A phenylalanine is the only aromatic residue at this site on the RQC P-site tRNA stabilizing factor from a Clostridiales bacterium. The binder is an antibody Fv with heavy and light variable domains. Every structure and outcome here is computed, and none is measured.

Target sequence: MRIDKFLKVSRIIKRRTIANEAADNGRISVNGKVVKPSYDIKINDIVEIKFGDQTSKFKITAIPTKQSVRTDEVAEMID

Starting design: VH: QVQLVQSGAELKKPGSSVKVSCKASGYDYVLLMTNWVKQAPGQGLEWIGRININNGKTHYNQDFKDKATLTVDKSTNTAYMELSSLRSEDTAVYYCARSDIIAIDDWGQGTLVTVSS VL: DIQMTQSPSTLSASVGDRVTITCKASENTKSFLSWYQQKPGKAPKLLIYGASNLDTGVPSRFSGSGSGTDFTLTISSLQPDDFATYYCGQRSNNPFTFGQGTKVEVK

Folding the sequences together gives this model.
């Protein structure tokens, strides 16, 4: 699953387009490395999203099997 | 369908405390980052802080750091805000609101806290 | 803290008018600015996020523009349902801050 889709399906971001723009502008890092919107997520990936001076950090704990899931089913928010 | 439901209005005496609850209802709705916002009568919006429902970590507006305490009960998908040492200027409507990384988007109906002698 | 200043504080308008509300930030918000509508006794409602993106279900007569420090909310043709108070809010930096509000009232 692409990370931009994951962010929408997990309800971390309302719209996939905004997740895509964040990745295109180098705002999304996985395991310390900036990724493209098309990055294929893996369980235990540590994701960091920078948003202004804000940072959100979470661990992927499962890969979604539905079009919409609870965030706590698939992610553990760290910060 | 999915909504944030806050506890009811409170009438309090100066020096007391109050605890406001904010429960998410709906199968797939989680109070991820839950924000609290104050609106005094006839006034604008003032951000109090936010809490991560998964781990209980908080970020406070410095103006509220000694006034508000944010907590969560993950098992009930409920966030709480406790206001201590209540004074008349704490009279306001208090909102809980969920945020994504872009905006504060989903708001509870508000809880009126009135502090009077 | 990023201060948000709205103009005007109060605006009198008639149905059908084009309404423009401005919001100026004391620092670059990197376009992490939202617009909210609030009616008396109701919670704020998100209209615009990321400066220019309409939230789901918001009528197309609402639009947002601007970037950095200078932002505009426009209502192309005011409707009776649009008489309300409007707030801008930024979440680029902690603490999250809001403009003081713009009341749009019947002329």
């Amino acid at each position: 699953m692409r990370i931009d889709k994951f962010l929408k399906v997990s309800r971390i971001i309302k719209r996939r387009t905004i997740a895509n723009e964040a990745a295109d502008n180098g705002r999304i890092s996985v395991n310390g490395k900036v990724v493209k919107p098309s990055y294929d997520i893996k369980i235990n990936d540590i994701v960091e999203i920078k948003f202004g001076d804000q940072t959100s950090k979470f661990k992927i704990t499962a890969i979604p099997t539905k079009q919409s899931v609870r965030t706590d089913e698939v992610a553990e928010m760290i910060d | 369908q999915v909504q944030l439901v806050q506890s009811g209005a409170e009438l309090k005496k100066p020096g007391s405390s109050v605890k406001v609850s904010c429960k998410a209802s709906g199968y797939d709705y989680v109070l991820l980052m839950t924000n609290w916002v104050k609106q005094a009568p006839g006034q604008g919006l003032e951000w109090i802080g936010r809490i991560n429902i998964n781990n209980g970590k908080t970020h406070y507006n410095q103006d509220f750091k000694d006034k508000a305490t944010l907590t969560v009960d993950k098992s009930t998908n409920t966030a709480y805000m406790e206001l201590s040492s209540l004074r008349s200027e704490d009279t306001a409507v208090y909102y809980c609101a969920r945020s994504d990384i872009i905006a504060i988007d989903d708001w509870g109906q508000g809880t009126l806290v009135t502090v009077s002698s | 803290d990023i201060q948000m200043t709205q103009s005007p504080s109060t605006l009198s308008a008639s149905v059908g008018d084009r309404v423009t509300i401005t919001c100026k930030a004391s620092e670059n918000t990197k376009s992490f600015l939202s617009w909210y509508q609030q009616k008396p006794g109701k919670a704020p409602k998100l209209l615009i996020y990321g400066a220019s993106n309409l939230d789901t279900g918001v009528p197309s007569r609402f639009s947002g523009s601007g970037s950095g420090t200078d932002f505009t909310l426009t209502i192309s043709s005011l409707q009776p349902d649009d008489f309300a108070t409007y707030y801008c809010g930024q979440r680029s930096n902690n603490p999250f801050t809001f403009g003081q509000g713009t009341k749009v009232e019947v002329k």

Numbering runs sequentially along each chain. Binder residues are marked heavy or light, and unmarked residues belong to the target. Each mutant is made from, and compared with, the working design, meaning the best so far.

Problem: With light Asn53Tyr + light Asn93Ser, is the binder predicted to become less sticky?

Solution: No, it is predicted to become stickier. In CDR-L2, light Asn53 only grazes Ile18, whereas tyrosine packs against it and hydrogen-bonds to Glu21. A ring tipped with a hydroxyl plausibly suits this mixed helical surface. In CDR-L3, light Ser93 stays against Asp53 but lacks the asparagine's hydrogen bond, while light Ser92 gains a backbone bond to Gln54. The edits share the credit, and both enter the working design.

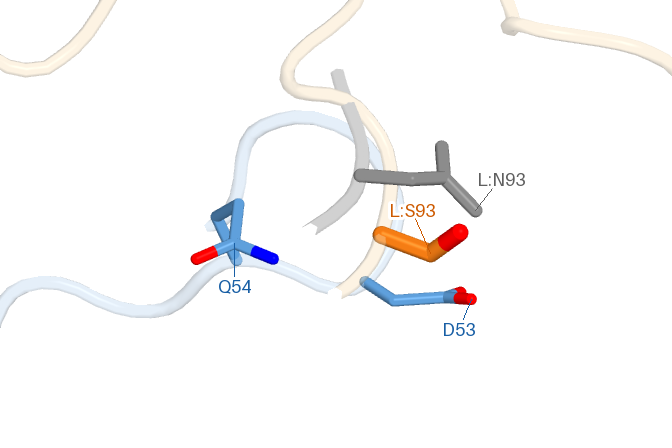
Light Asn93Ser near Asp53 and Gln54, with the old side chain gray, the new one orange and target residues blue. Only one of the repeated predictions is pictured each time, with dashes for its possible hydrogen bonds; the text goes by what most predictions agree on, which may be fewer bonds.

Problem: Does heavy Tyr29Val + heavy Leu32Tyr strengthen predicted binding?

Solution: No, predicted binding gets far weaker. In the working design's CDR-H1, heavy Tyr29 brushes Arg70 and heavy Leu32 rests on Thr71. The mutant cannot be placed reliably, so crowding by the new tyrosine is only a guess. Neither edit is kept.

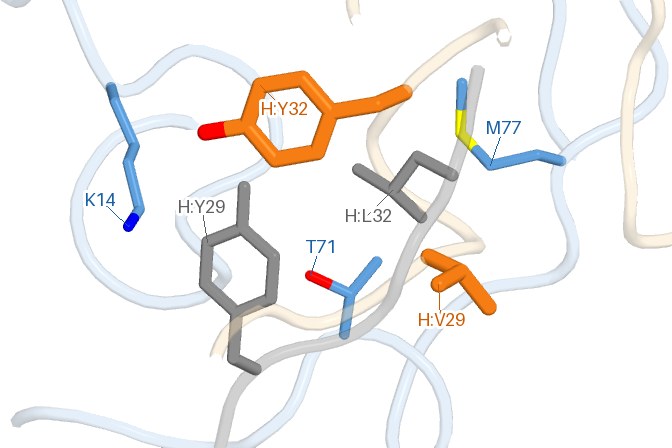
Heavy Leu32Tyr and heavy Tyr29Val with Lys14, Thr71 and Met77.

Problem: Is heavy Arg98Lys + light Ser93Asn bad news for modelled binding?

Solution: Yes, modelled binding suffers. Heavy Arg98 in CDR-H3 has only glancing contact with Arg11, and light Ser93 lies against Asp53. Lysine preserves the charge and asparagine restores the starting residue, but no dependable pose emerges to explain the drop. Both edits are discarded.

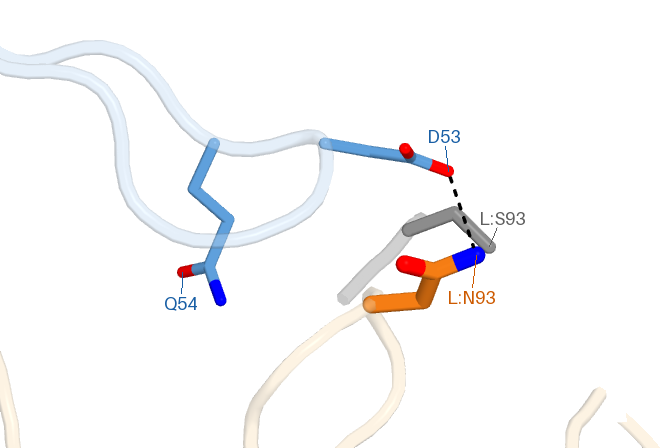
Light Ser93Asn beside Asp53 and Gln54.

Problem: What happens to predicted binding with heavy Asp28Pro + light Phe32Met?

Solution: It is predicted to stay roughly unchanged. Heavy Pro28 in CDR-H1 packs on Arg11, replacing the aspartate's backbone hydrogen bond. In CDR-L1, light Phe32 covers Phe51 and Gly52, and methionine retains only Phe51. A flexible nonpolar chain may be enough against that ring. The working design stands.

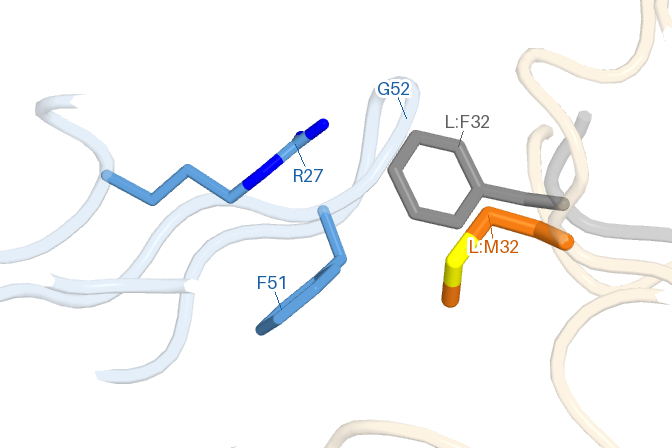
Light Phe32Met with Arg27, Phe51 and Gly52.

Problem: Is light Phe32Ile + light Tyr49Ala expected to make the binder less sticky?

Solution: No, it is expected to be about equally sticky. Light Ile32 also keeps Phe51 and gives up Gly52. The framework residue light Tyr49 packs on Arg15 and Ile18, while alanine hardly reaches Ile18. Some hydrogen bonds to Gln54 and Ile78 disappear, but heavy Asp100 gains one to the Lys14 backbone and heavy Leu32 meets Met77, perhaps compensating. The edits are not adopted.

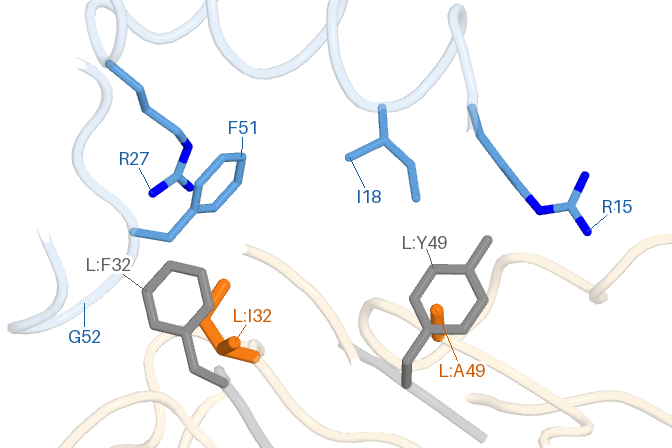
Light Phe32Ile and light Tyr49Ala with Arg15, Ile18, Arg27, Phe51 and Gly52.

Problem: Does heavy Leu31Asp + heavy Ile101Leu strengthen modelled binding?

Solution: Yes, modelled binding becomes far stronger. In CDR-H3, heavy Ile101 sits against Ile13, Ile49, Phe51 and Ser56. Leucine keeps this largely hydrophobic patch and adds Ile12, through both packing and a backbone-to-backbone hydrogen bond. Branching farther from the main chain may let it settle closer. Heavy Val30 also gains a hold on Arg11 and Val69, although a few contacts elsewhere lapse.

Heavy position 31 in CDR-H1 has no lasting contact with either side chain, but an acid could suit the basic loop around Arg11, so leucine cannot take sole credit. Both edits join the working design.

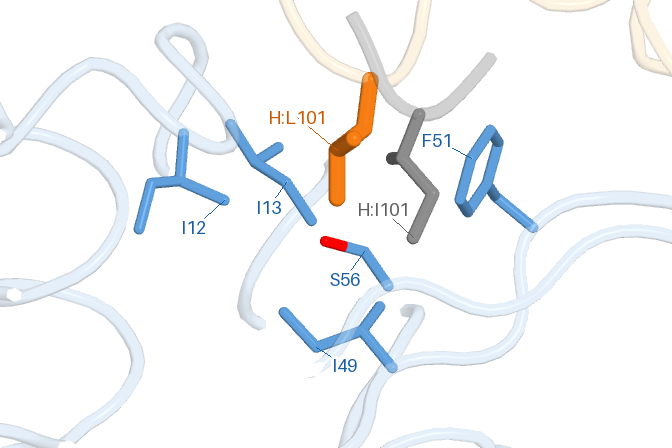
Heavy Ile101Leu among Ile12, Ile13, Ile49, Phe51 and Ser56.

Problem: Is light Asp55Glu + light Ser93Lys bad news for predicted binding?

Solution: Yes, predicted binding suffers badly. Light Glu55 in CDR-L2 preserves the aspartate's salt bridge with Arg15. Light Ser93 hydrogen-bonds to Asp53 in the current working design, but lysine scarcely meets that residue despite its opposite charge. The binder shifts, and heavy Val30 loses Val69, Arg70 and its bond to Arg11. The longer side chains may fit poorly, and neither is kept.

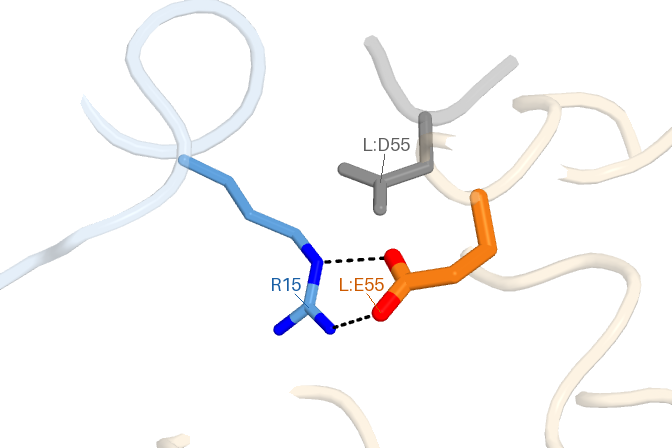
Light Asp55Glu beside Arg15.

Problem: What happens to computed binding with heavy Asp100Val + light Ser92Thr?

Solution: Computed binding gets much weaker. Heavy Asp100 in CDR-H3 packs on Ile13 and Lys14, hydrogen-bonds to the Lys14 backbone and forms a salt bridge with Arg15. Valine's side chain can supply neither polar interaction. Light Ser92 bonds to Asp53 and Gln54, where threonine adds a methyl group. With no trustworthy pose for the mutant, either edit could be responsible, and both are dropped.

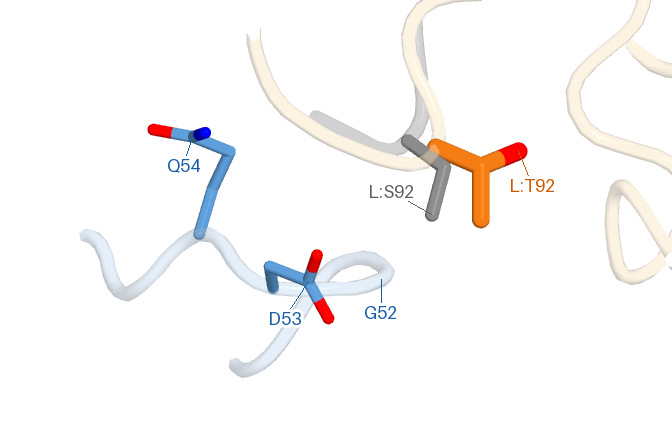
Light Ser92Thr with Gly52, Asp53 and Gln54.

Problem: With heavy Tyr29Phe + light Ser92Val, is the binder predicted to become less sticky?

Solution: Yes, far less sticky in the prediction. Neither ring at heavy position 29 contacts the target consistently. Light Val92 keeps the backbone pairing with Asp53 but loses the serine hydroxyl's bond to that backbone, along with the link to Gln54. This suggests that the target's turn suits a small polar neighbor. The working design remains.

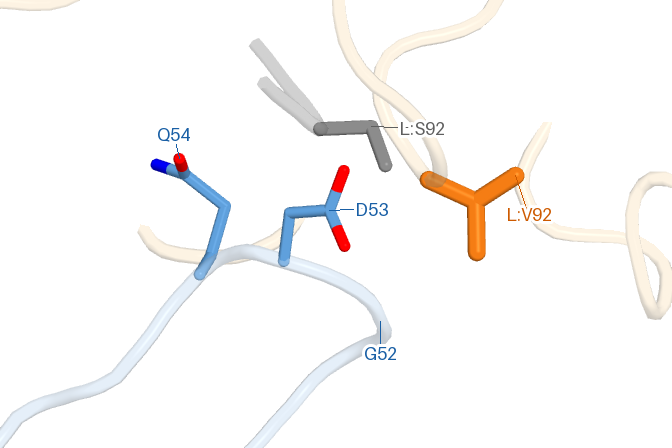
Light Ser92Val with Gly52, Asp53 and Gln54.

Problem: Does heavy Ile102Leu + light Ser93Gly strengthen predicted binding?

Solution: No, predicted binding weakens sharply. Heavy Ile102 in CDR-H3 rests on Ile13 and Ile18, and leucine changes its shape. Glycine removes the hydroxyl that light Ser93 offers Asp53 and may loosen the loop. The mutant's placement is too uncertain to tell these effects apart, and it is set aside.

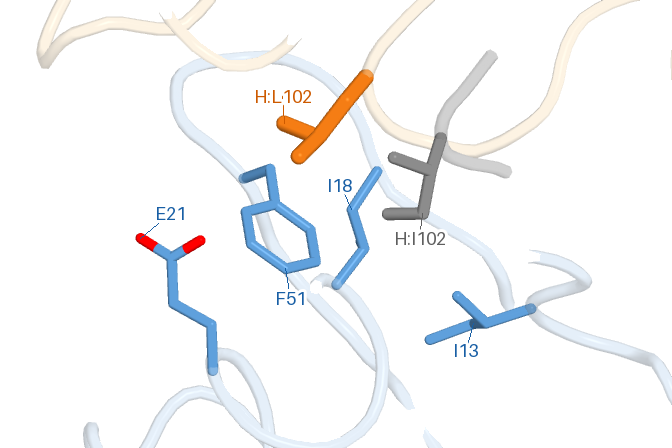
Heavy Ile102Leu with Ile13, Ile18, Glu21 and Phe51.

Problem: Is heavy Asp105Glu + light Ser93Asn bad news for modelled binding?

Solution: Yes, modelled binding falls a long way. Heavy Glu105 in CDR-H3 retains the aspartate's salt bridges with Lys14 and Arg15. Light Asn93 loses the serine's bond to Asp53 and merely skims Gly52, while contacts with Arg11, Val69 and Asp72 fade elsewhere. Keeping the charge pairs appears insufficient, and neither edit carries forward.

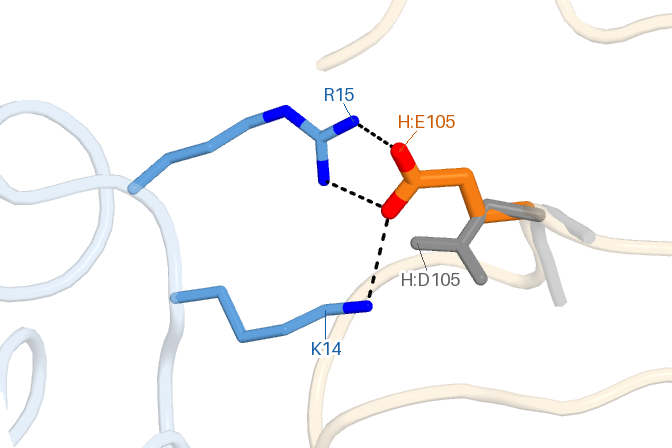
Heavy Asp105Glu beside Lys14 and Arg15.

Problem: What happens to predicted binding with heavy Asn55Arg + light Tyr53Glu?

Solution: Predicted binding gets far weaker. In CDR-H2, heavy Arg55 keeps the asparagine's hydrogen bond to the Met77 backbone and adds packing there. Light Glu53 loses the tyrosine's hold on Ile18 and Glu21, and Glu21 may repel it. The binder also moves, costing heavy Val30 its contacts with Arg11 and Val69. The working design stands.

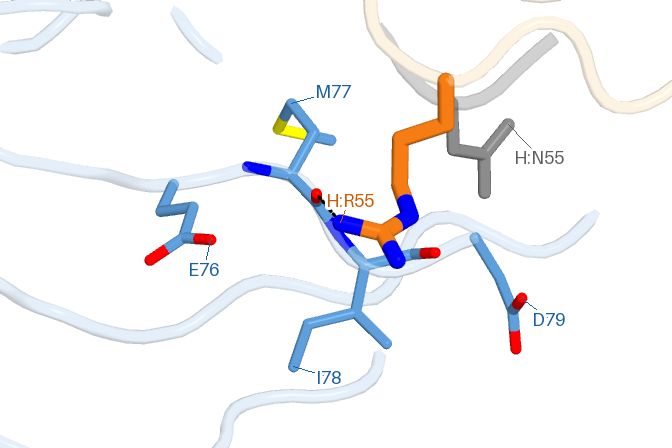
Heavy Asn55Arg with Glu76, Met77, Ile78 and Asp79, the old binder laid onto the new pose.

Problem: Is heavy Val30Thr + light Ser92Thr expected to make the binder less sticky?

Solution: Yes, it is expected to be much less sticky. Heavy Val30 in CDR-H1 packs on Arg11, Val69 and Arg70 and bonds to Arg11 through its backbone, whereas threonine makes only faint contacts in a shifted pose. Light Thr92 retains just the backbone pairing with Asp53. It has a hydroxyl, so its branching may be the obstacle. Both edits are discarded.

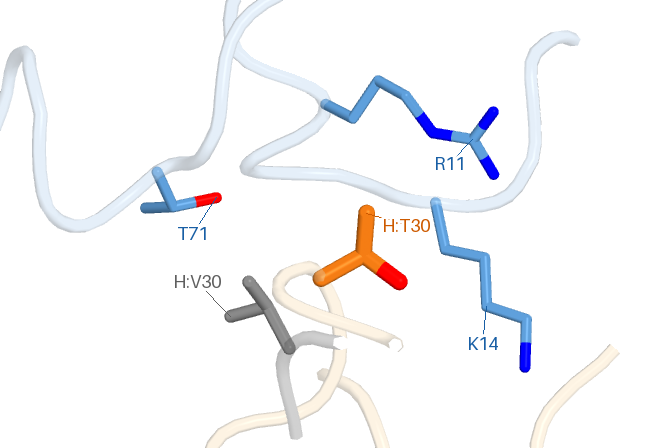
Heavy Val30Thr with Arg11, Lys14 and Thr71, the old binder laid onto the new pose.

Problem: Does light Tyr49Ser + light Ser92Phe strengthen computed binding?

Solution: No, computed binding gets weaker. Light Ser49 gives up the tyrosine's packing on Arg15 and Ile18 and its hydrogen bond to Arg15. Light Phe92 packs on Phe51 and Gly52 and keeps the backbone bond to Gln54, but loses the serine's bonds to Asp53. Since alanine is tolerated at light position 49 in an earlier design, light Phe92 is the likelier cause, though this is uncertain. Neither edit is kept.

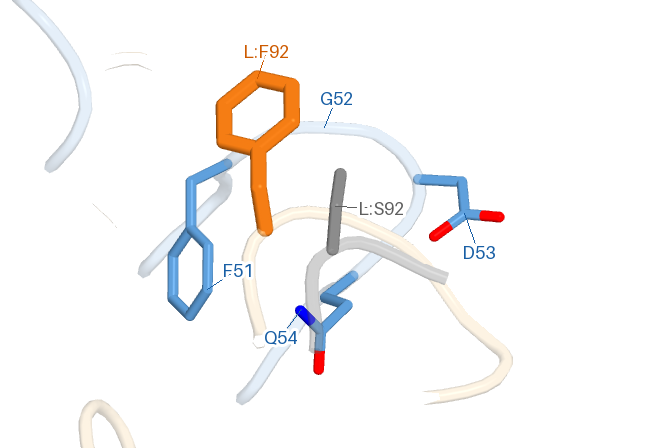
Light Ser92Phe with Phe51, Gly52, Asp53 and Gln54.

Problem: Is light Phe32Trp + light Ser93Thr bad news for predicted binding?

Solution: Yes, predicted binding suffers greatly. Light Trp32 keeps Phe51 but loses Gly52, and light Thr93 still hydrogen-bonds to Asp53, so the local contacts explain little. Added bulk may disturb the wider fit, since heavy Val30 and heavy Leu32 lose packing on Arg11, Val69 and Ile12. The working design remains.

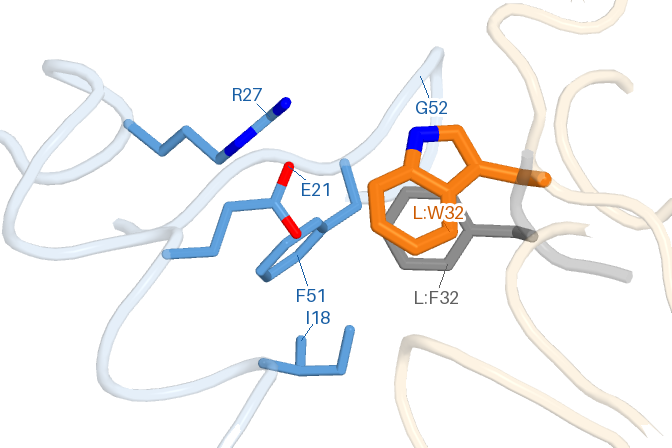
Light Phe32Trp with Ile18, Glu21, Arg27, Phe51 and Gly52.

Problem: What happens to modelled binding with heavy Val30Thr + light Phe32Leu?

Solution: Modelled binding is roughly unchanged. Heavy Thr30 keeps only the packing on Arg70, and light Leu32 only that on Phe51. Heavy Arg98 is no longer close to the like charges of Arg11 and Lys14, which may offset the losses. Tolerance of heavy Thr30 here points toward light Ser92Thr as the trouble in their earlier pairing. The edits are not adopted.

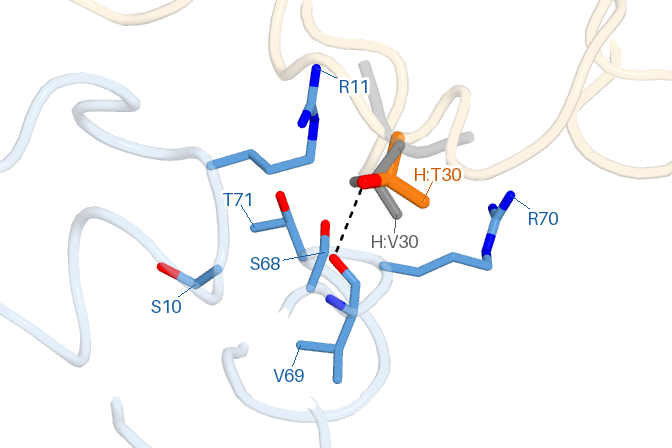
Heavy Val30Thr with Ser10, Arg11, Ser68, Val69, Arg70 and Thr71.

The best design overall carries heavy Leu31Asp + heavy Ile101Leu + light Asn53Tyr + light Asn93Ser. It is predicted to bind far better than the start, with moderate confidence in the modelled interface.

Final design: VH: QVQLVQSGAELKKPGSSVKVSCKASGYDYVDLMTNWVKQAPGQGLEWIGRININNGKTHYNQDFKDKATLTVDKSTNTAYMELSSLRSEDTAVYYCARSDLIAIDDWGQGTLVTVSS VL: DIQMTQSPSTLSASVGDRVTITCKASENTKSFLSWYQQKPGKAPKLLIYGASYLDTGVPSRFSGSGSGTDFTLTISSLQPDDFATYYCGQRSSNPFTFGQGTKVEVK

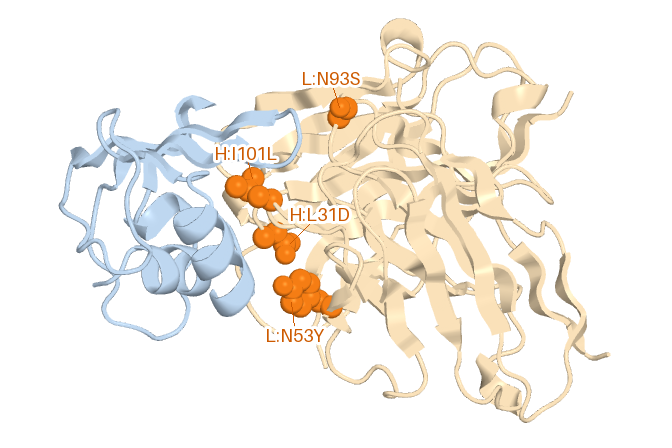
The whole final complex, with the target pale blue, the binder pale orange and side chains that differ from the start as orange spheres.

Because the edits come in pairs, preferences at single positions are inferences. The predictions favor a hydrophobic core, with leucine at heavy 101 against Ile12, Ile13, Ile49 and Phe51, and isoleucine at heavy 102 against Ile13 and Ile18. Beside it, the basic Lys14 and Arg15 are met by aspartates at heavy 100, heavy 105 and light 55. Tyrosine at light 53 suits Ile18 and Glu21, and serines at light 92 and 93 suit the turn at Asp53 and Gln54. Light 32 needs only a moderately sized nonpolar side chain on Phe51, while heavy 30 accepts valine or threonine.

The predictions argue against replacing either serine, putting an acid beside Glu21, removing the charge at heavy 100 or using tryptophan at light 32. Even lengthening an aspartate to glutamate deserves caution, because a mutant can keep its salt bridges and still be predicted to bind far less well.